# Side-chain swaps in a minibinder against a BrnT family toxin

The target is a BrnT family toxin from Rhodobium.

Target sequence: MRFLESQEFPEFEWNERKSESNLEKHGFDFDDAISVFEQPHLVDPCDFPDEERLLAIGLLEGVEIAVIYTIRNQNCRVISARRARKNERRAYHQAIRWLEGEGQDRLGTGQKPDR

Starting minibinder: EDEAELARYFDRYERLYGENEDLGSLLLVFRAPRGEPDALREESREFRRFFIRELRKRGADIVRVTRSPPRFFEEDGVEEVEHSITIEFRWLPQ

Co-folded model of the target and the binder:
């Protein structure tokens, strides 16, 4: 699991009907969800037999969410999004506390909790 | 954001891509001075939802939505941010 301060992609893409379903089910759509990549977030690879999928855990308007995505031709394709689970929220906040400690120690060497 | 103005746009668009093409693409571009990407994203989200609703009312199905990340550039000493979104759609058979 990696911690990134931000991630740039040339473009984001998604299926609009899935995005609309996400809005109905969880209160946010995929256009909302991709803002996690502009902020500190965790990334964890997901192993699927026929497809590389990634999981991003970050904040959307103060709420921890999980975004499932894949990379196609360098673009981010959002597959699904949901609220983060308890263990995912715990991992996110642990990483943020490490980042805040690193920020307070501006001259010190950063230390990652999950080295 | 005048609905009559947007209806005229869709009428013009339909005539340009009409009877022999079942695929279309609509590009929305939003610019503002740097500093408020959330506000610019909110504006683009409102327009995206509006145009998708109008396309569906006119017999289109949405194939794919593509959003560019914010791009930063300088113009006349002012740093600007640009967001863009592309709506790809297909006209449904009548």

All structures and binding effects described here were inferred by computation, not observed in experiments.

## Mutant 1: Thr66Ser

Thr66, in the binder's second strand, rested against target Glu11. With serine there, the mutant was predicted to bind better than the starting design and became the current lead. Ser66 only grazed target Glu11, Phe12 and Glu13, so no new contact explained the gain. Removing a methyl group may have eased the fit between the binder and target strands.

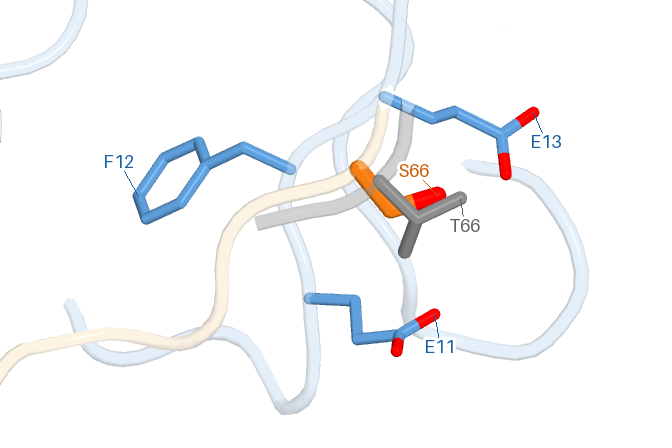
Thr66Ser beside target Glu11, Phe12 and Glu13, with the old side chain gray, the new one orange and target residues blue. Here and below, any dashes link polar atoms that lie close in one sampled model; only those that persist from model to model count as bonds in the text.

## Mutant 2: Tyr13Thr

Tyr13, in the binder's first helix, had no steady contact with the target. Predicted affinity decreased. Thr13 was equally uninvolved, and although binder Arg64 gained a salt bridge to target Glu13, the contacts did not account for the decline.

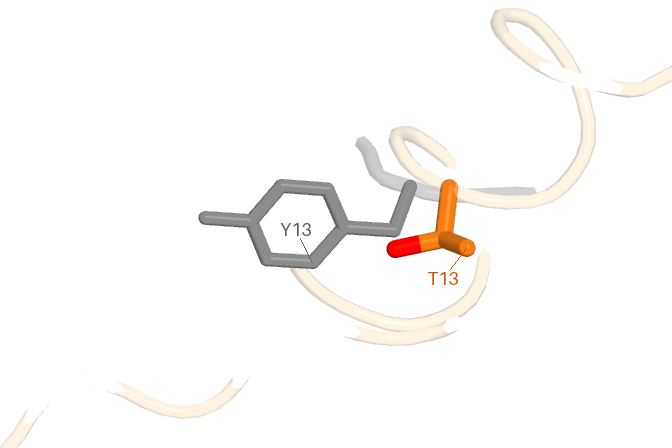
Tyr13Thr, with the old binder laid onto the new pose and no target residue close enough to draw.

## Mutant 3: Arg45His/Arg56Lys/Pro69Met/Pro70Ala

In the binder's second helix, Arg45 lay against target Asp31 and Asp32, hydrogen-bonding to the backbone of the former and forming a salt bridge with the latter. Arg56 paired with target Glu20, near the like-charged Arg17. The binder's loop residues Pro69 and Pro70 touched target Pro10 and brushed Glu38, respectively.

This mutant was predicted to bind worse. His45 offered target Asp32 a hydrogen bond in place of the salt bridge, Lys56 kept the Glu20 pairing, Met69 shifted to Phe12, and Ala70 made no lasting contact. Binder Arg67 also lost its packing against target Trp14 and Asp31. Removing both prolines may have loosened the loop, but no swap could be singled out.

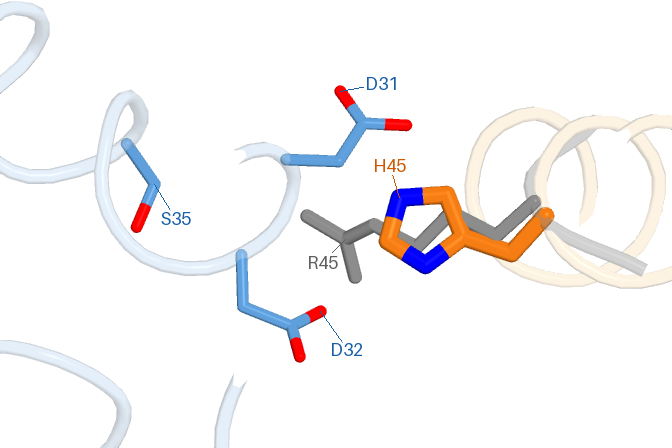
Arg45His with target Asp31, Asp32 and Ser35.

## Mutant 4: Arg31Asn/Pro37Arg/Arg45Gln/Ile52Val

Binder Arg31, in the first strand, and Pro37, in the second helix, had no steady target contacts. Along that helix, Arg45 engaged target Asp31 and Asp32, and Ile52 leaned on Glu16.

Predicted affinity increased, and all four swaps passed into the current lead. Arg37 formed a salt bridge with target Glu38, while binder Arg41 left Glu38 for a salt bridge and a hydrogen bond to the backbone of target Asp31. Gln45 lay against Asp31 and hydrogen-bonded to Asp32, Val52 still met Glu16, and Asn31 remained out of contact. Positive charge may have been better distributed over this acidic surface, though the credit belonged to the set.

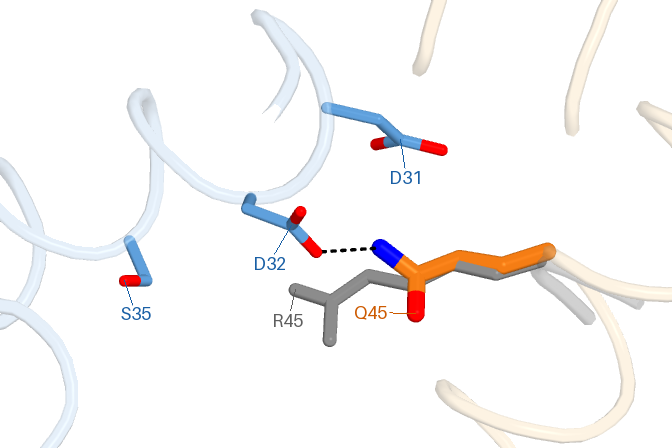
Arg45Gln with target Asp31, Asp32 and Ser35.

## Mutant 5: Leu27Pro

Leu27 sat in the binder's first strand without engaging the target. The proline mutant was predicted to bind better and took over as the current lead. Pro27 made no target contact either, but binder Ser66 now nestled against target Glu13. Proline restricts the backbone, so a small adjustment of the binder's sheet was a possible cause.

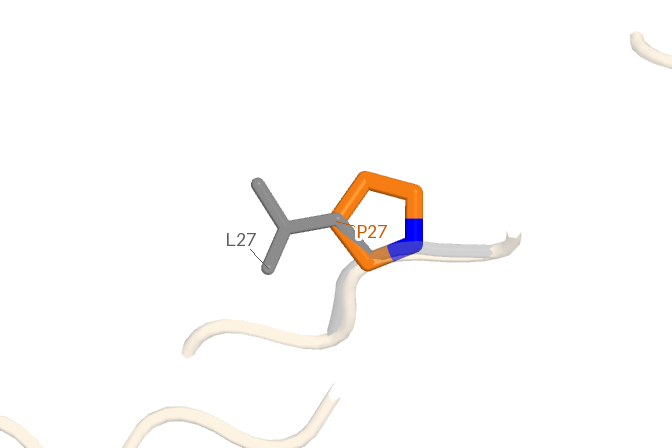
Leu27Pro, with no target residue near enough to draw.

## Mutant 6: Arg67Glu

Arg67, in the binder's second strand, shared a backbone hydrogen bond with target Phe12, lay across Trp14 and Ile34, and formed a salt bridge with Asp31. Predicted affinity decreased sharply, and the complex could not be modelled reliably. Glutamate presumably repelled target Asp31 and was too short to cover the neighboring hydrophobic surface as arginine had.

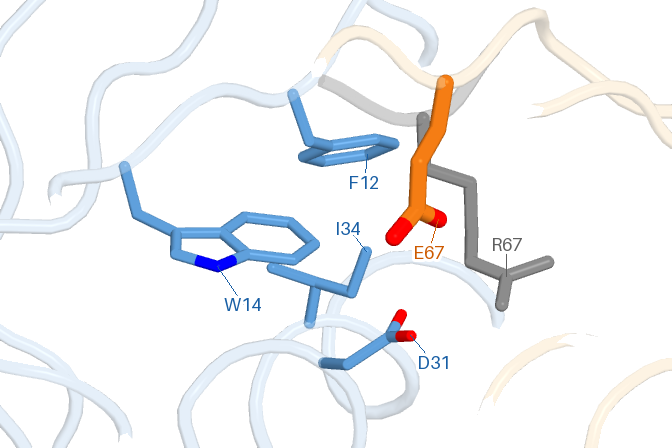
Arg67Glu laid onto the earlier design's pose, with target Phe12, Trp14, Asp31 and Ile34.

## Mutant 7: Pro70Phe

The binder's loop residue Pro70 only skimmed target Glu38. With phenylalanine, the design was predicted to bind worse. The larger ring made no closer contact, while binder Pro69 came away from target Pro10 and binder Ser66 from Glu13. Binder Arg41 replaced Arg37 as the partner of Glu38. The proline had probably helped position the loop and adjoining strand.

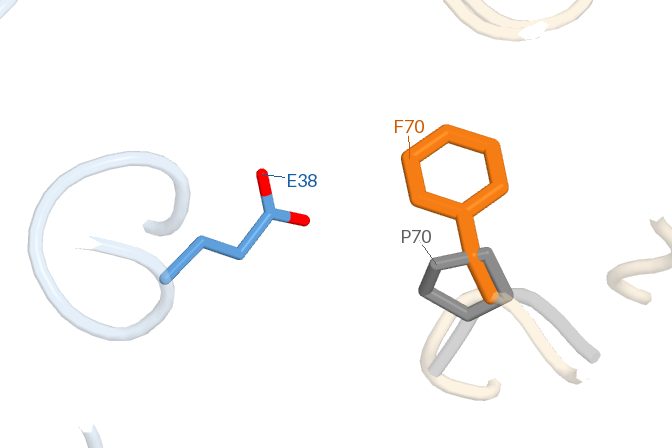
Pro70Phe beside target Glu38.

## Mutant 8: Gln45Lys/Arg48Ala/His83Thr/Ser84Thr

Binder Gln45 touched target Asp31 and hydrogen-bonded to Asp32. One helical turn away, Arg48 formed salt bridges with target Glu16, Asp29 and Asp31. His83 and Ser84, in the binder's fourth strand, had no steady target partners.

The combination lowered predicted affinity. Ala48 and both threonines made no lasting contact, while Lys45 paired with target Asp29 and Asp32, and binder Arg49 with Asp29. These new pairs apparently did not make up for removing Arg48, the likeliest cause, although that swap was not isolated.

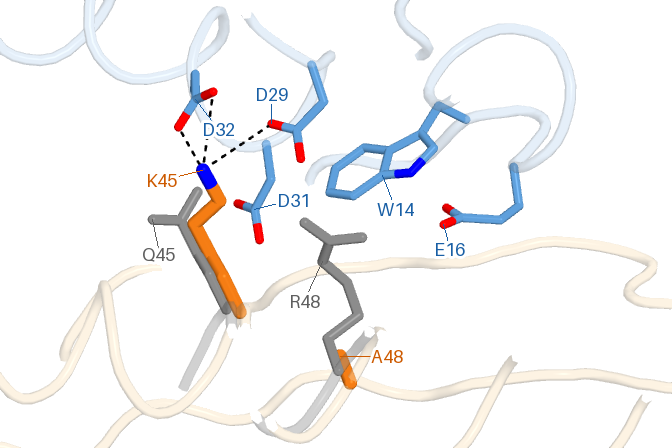
Gln45Lys/Arg48Ala with target Trp14, Glu16, Asp29, Asp31 and Asp32.

## Mutant 9: Pro69Tyr

Pro69, in the loop after the binder's second strand, rested on target Pro10. The tyrosine mutant was predicted to bind worse. Yet Tyr69 reached target Gln7, Glu8, Phe12 and Glu38 and made a backbone hydrogen bond with Pro10. The broader contact did not explain the result, but proline's rigidity may have been worth more than the added surface.

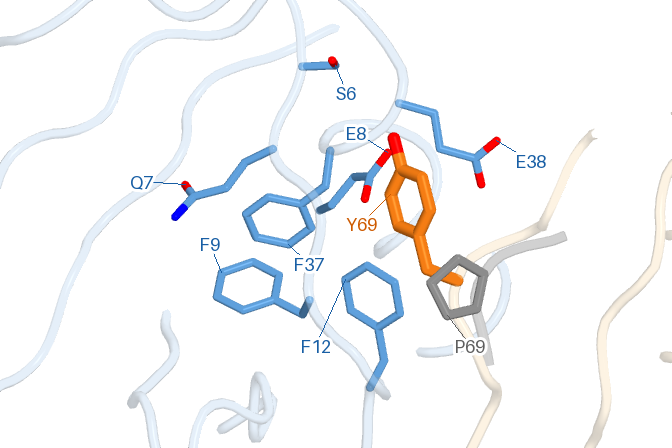
Pro69Tyr among target Ser6, Gln7, Glu8, Phe9, Phe12, Phe37 and Glu38.

## Mutant 10: Tyr13Thr

The swap from mutant 2 was repeated in the current lead, where binder Tyr13 still had no steady target contact. Predicted affinity was essentially unchanged, and the lead was retained. Thr13 again stayed clear of the target, suggesting that the earlier penalty depended on the surrounding sequence or on variation between predictions.

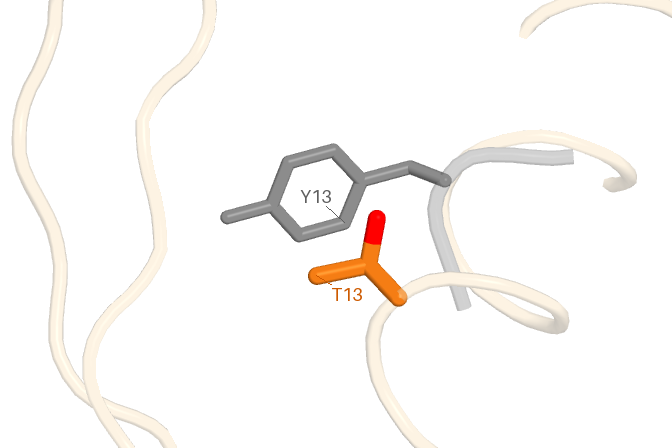
Tyr13Thr, with the old binder superimposed on the new pose and no target residue within drawing range.

## Mutant 11: Arg53Ala

Arg53 belonged to the binder's second helix but had no steady partner on the target. The mutant was predicted to bind about as well as the current lead and was not carried forward. Ala53 was likewise unengaged. Positive charge on this helix seemed to matter little unless it reached an acidic group.

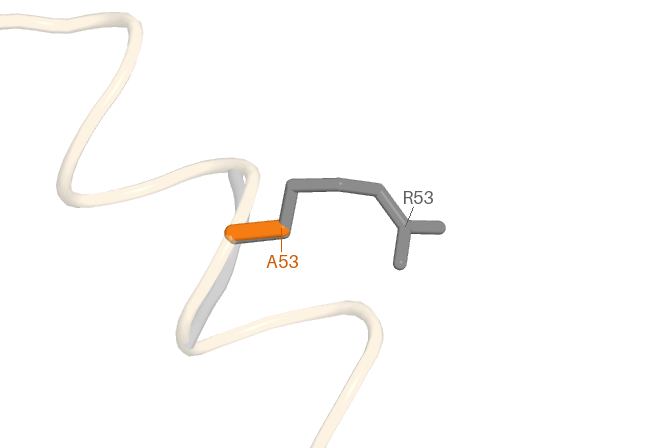
Arg53Ala, with no target residue close enough to show.

## Mutant 12: Ile85Tyr

Ile85, in the binder's fourth strand, made no lasting target contact. Predicted affinity decreased with tyrosine in its place. Tyr85 touched and hydrogen-bonded to target Asp31, and binder Arg49 paired with Asp29, but binder Ser66 lost its contact with target Glu13. The bulky ring may have crowded an aspartate already served by the binder's arginines.

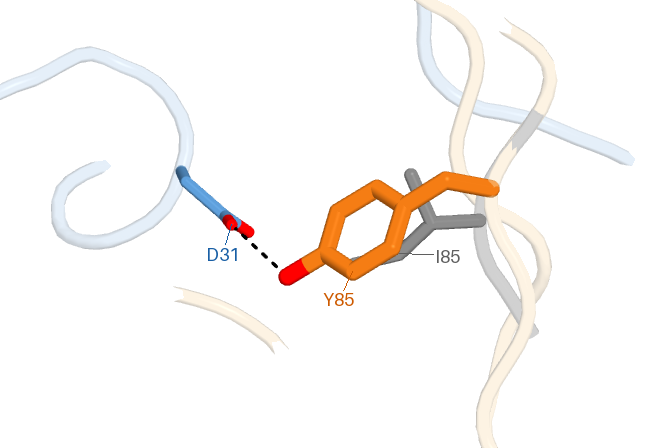
Ile85Tyr beside target Asp31.

## Mutant 13: Arg56Tyr/Arg64Val/Ser68Val/Ile85Gly

Binder Arg56 paired with target Glu20, Arg64 in the second strand lay against Glu13, and the loop residue Ser68 grazed Pro10 and Glu11. Binder Ile85 had no steady target contact.

This mutant was predicted to bind much worse, and no dependable arrangement of the complex emerged. Removing positive charges beside target glutamates could have contributed, as could weakening the binder's sheet with glycine, but these effects could not be separated.

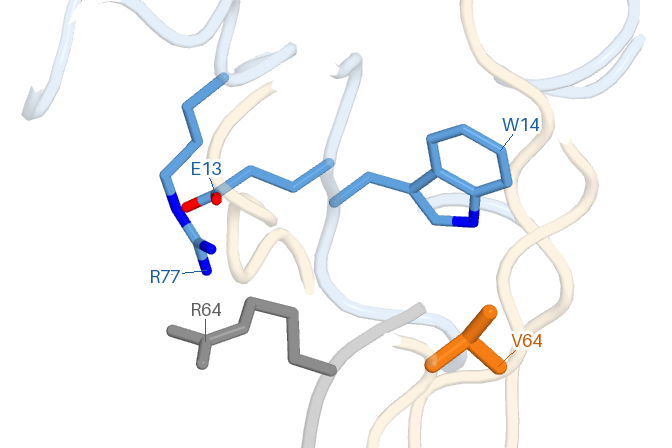
Arg64Val laid onto the earlier design's pose, with target Glu13, Trp14 and Arg77.

## Mutant 14: Arg56Gln

Here binder Arg56, which bridged to target Glu20 while lying close to Arg17, was swapped alone. Predicted affinity decreased steeply. Gln56 hardly reached Glu20, and new salt bridges from binder Arg49 to target Asp29 and from binder Arg64 to Glu13 did not compensate. The attraction to Glu20 apparently outweighed any repulsion from Arg17, which may also help explain mutant 13.

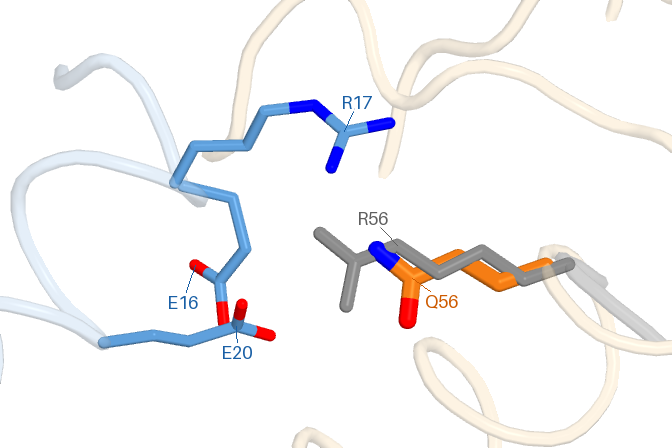
Arg56Gln with target Glu16, Arg17 and Glu20.

## Mutant 15: Glu1Met/Gln45Arg/Val52Ile/Ser66Thr

Glu1, at the binder's amino terminus, did not engage the target. Binder Gln45 contacted target Asp31 and Asp32, Val52 touched Glu16, and Ser66 touched Glu13. The swaps at 45, 52 and 66 restored starting residues.

The design was predicted to bind far worse. Arg45 formed salt bridges with target Asp29 and Asp32, but binder Arg48 lost its bridge to Asp31. Thr66 returned to target Glu11, Ile52 stayed on Glu16, and Met1 remained free. Neighboring arginines may have competed for the aspartates, and mutant 1 suggested a cost for threonine, though neither effect was isolated here.

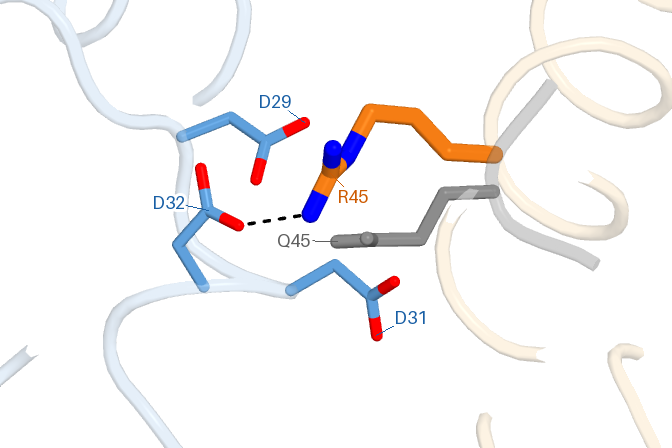
Gln45Arg with target Asp29, Asp31 and Asp32.

## Mutant 16: Arg48Glu

Binder Arg48 reached from the second helix to form salt bridges with target Glu16, Asp29 and Asp31. Reversing its charge caused a large decrease in predicted affinity and left the binder without a credible modelled position. A carboxylate in this acidic cluster would be expected to turn attraction into repulsion.

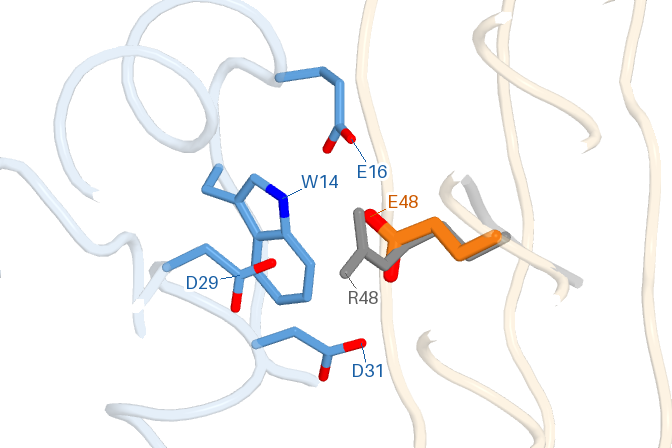
Arg48Glu laid onto the earlier design's pose, with target Trp14, Glu16, Asp29 and Asp31.

## Mutant 17: Arg49Lys

Arg49, next along the binder's helix, only brushed target Asp29. Predicted affinity stayed about the same, so the current lead stood. Lys49 made the same glancing contact, while binder Arg64 gained a salt bridge to target Glu13. Either basic side chain seemed adequate at this peripheral position.

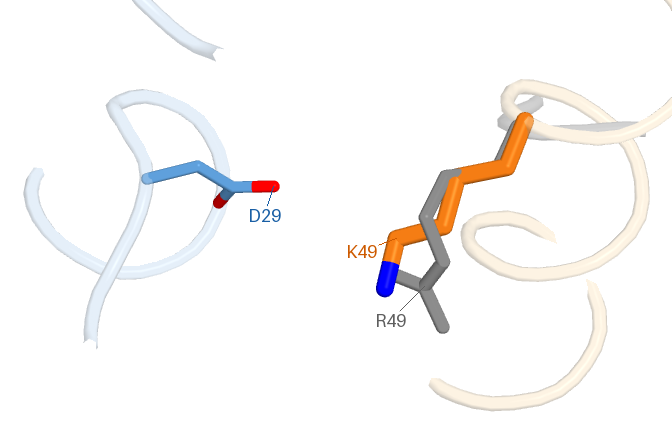
Arg49Lys beside target Asp29.

## Mutant 18: Arg37Glu/Gln45Ile/Arg48Asn/Val52Tyr

All four swaps lay in the binder's second helix. Arg37 paired with target Glu38, Gln45 hydrogen-bonded to Asp32, Arg48 bridged Glu16, Asp29 and Asp31, and Val52 rested against Glu16.

The mutant was predicted to bind much worse, with no trustworthy structure for the complex. Together the swaps put a negative charge near target Glu38, removed partners for the aspartates and added bulk beside Glu16. Any of these could have contributed.

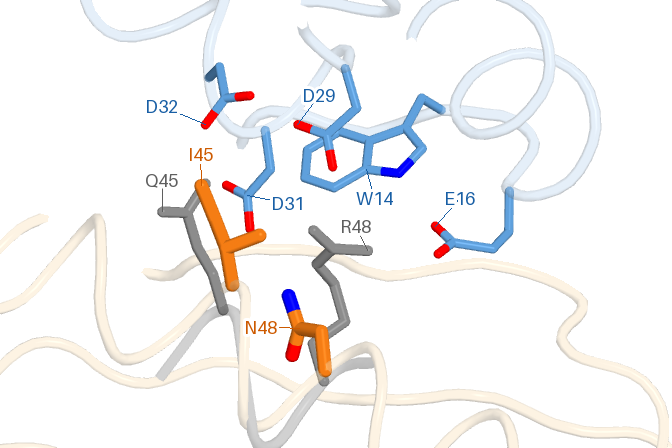
Gln45Ile/Arg48Asn laid onto the earlier design's pose, with target Trp14, Glu16, Asp29, Asp31 and Asp32.

## The best design and what the target favors

The best design was mutant 5, carrying Leu27Pro/Arg31Asn/Pro37Arg/Arg45Gln/Ile52Val/Thr66Ser. It was predicted to bind far better than the starting design, and its interface was modelled with confidence.

Final sequence: EDEAELARYFDRYERLYGENEDLGSLPLVFNAPRGERDALREESQEFRRFFVRELRKRGADIVRVSRSPPRFFEEDGVEEVEHSITIEFRWLPQ

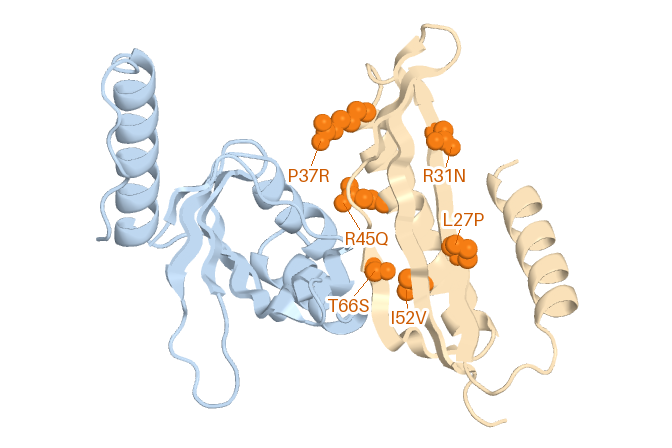
The final complex, with the target pale blue, the binder pale orange and side chains that differ from the start as orange spheres.

The predictions favored a basic helix facing the target's acidic surface, beside a strand paired with the target's own. Single swaps most strongly supported binder Arg48 at target Glu16, Asp29 and Asp31, Arg56 at Glu20, and Arg67 across Trp14, Ile34 and Asp31. Binder Arg37 and Arg41 added salt bridges to target Glu38 and Asp31, while neutral Gln45 and compact Val52 were favored only as part of a set.

Along the strand, the backbones of binder Val65 and Arg67 hydrogen-bonded to target Trp14 and Phe12, and binder Asp61 paired with target Arg17. The predictions preferred a small serine at binder position 66, prolines at 69 and 70 and, away from the interface, proline at 27.

They disfavored acidic residues at binder positions 48 and 67, loss of the positive charge at 56, and the aromatic rings tried at 69, 70 and 85. Extra contacts alone did not ensure higher predicted affinity: the favored design kept its central salt bridges and strand pairing intact.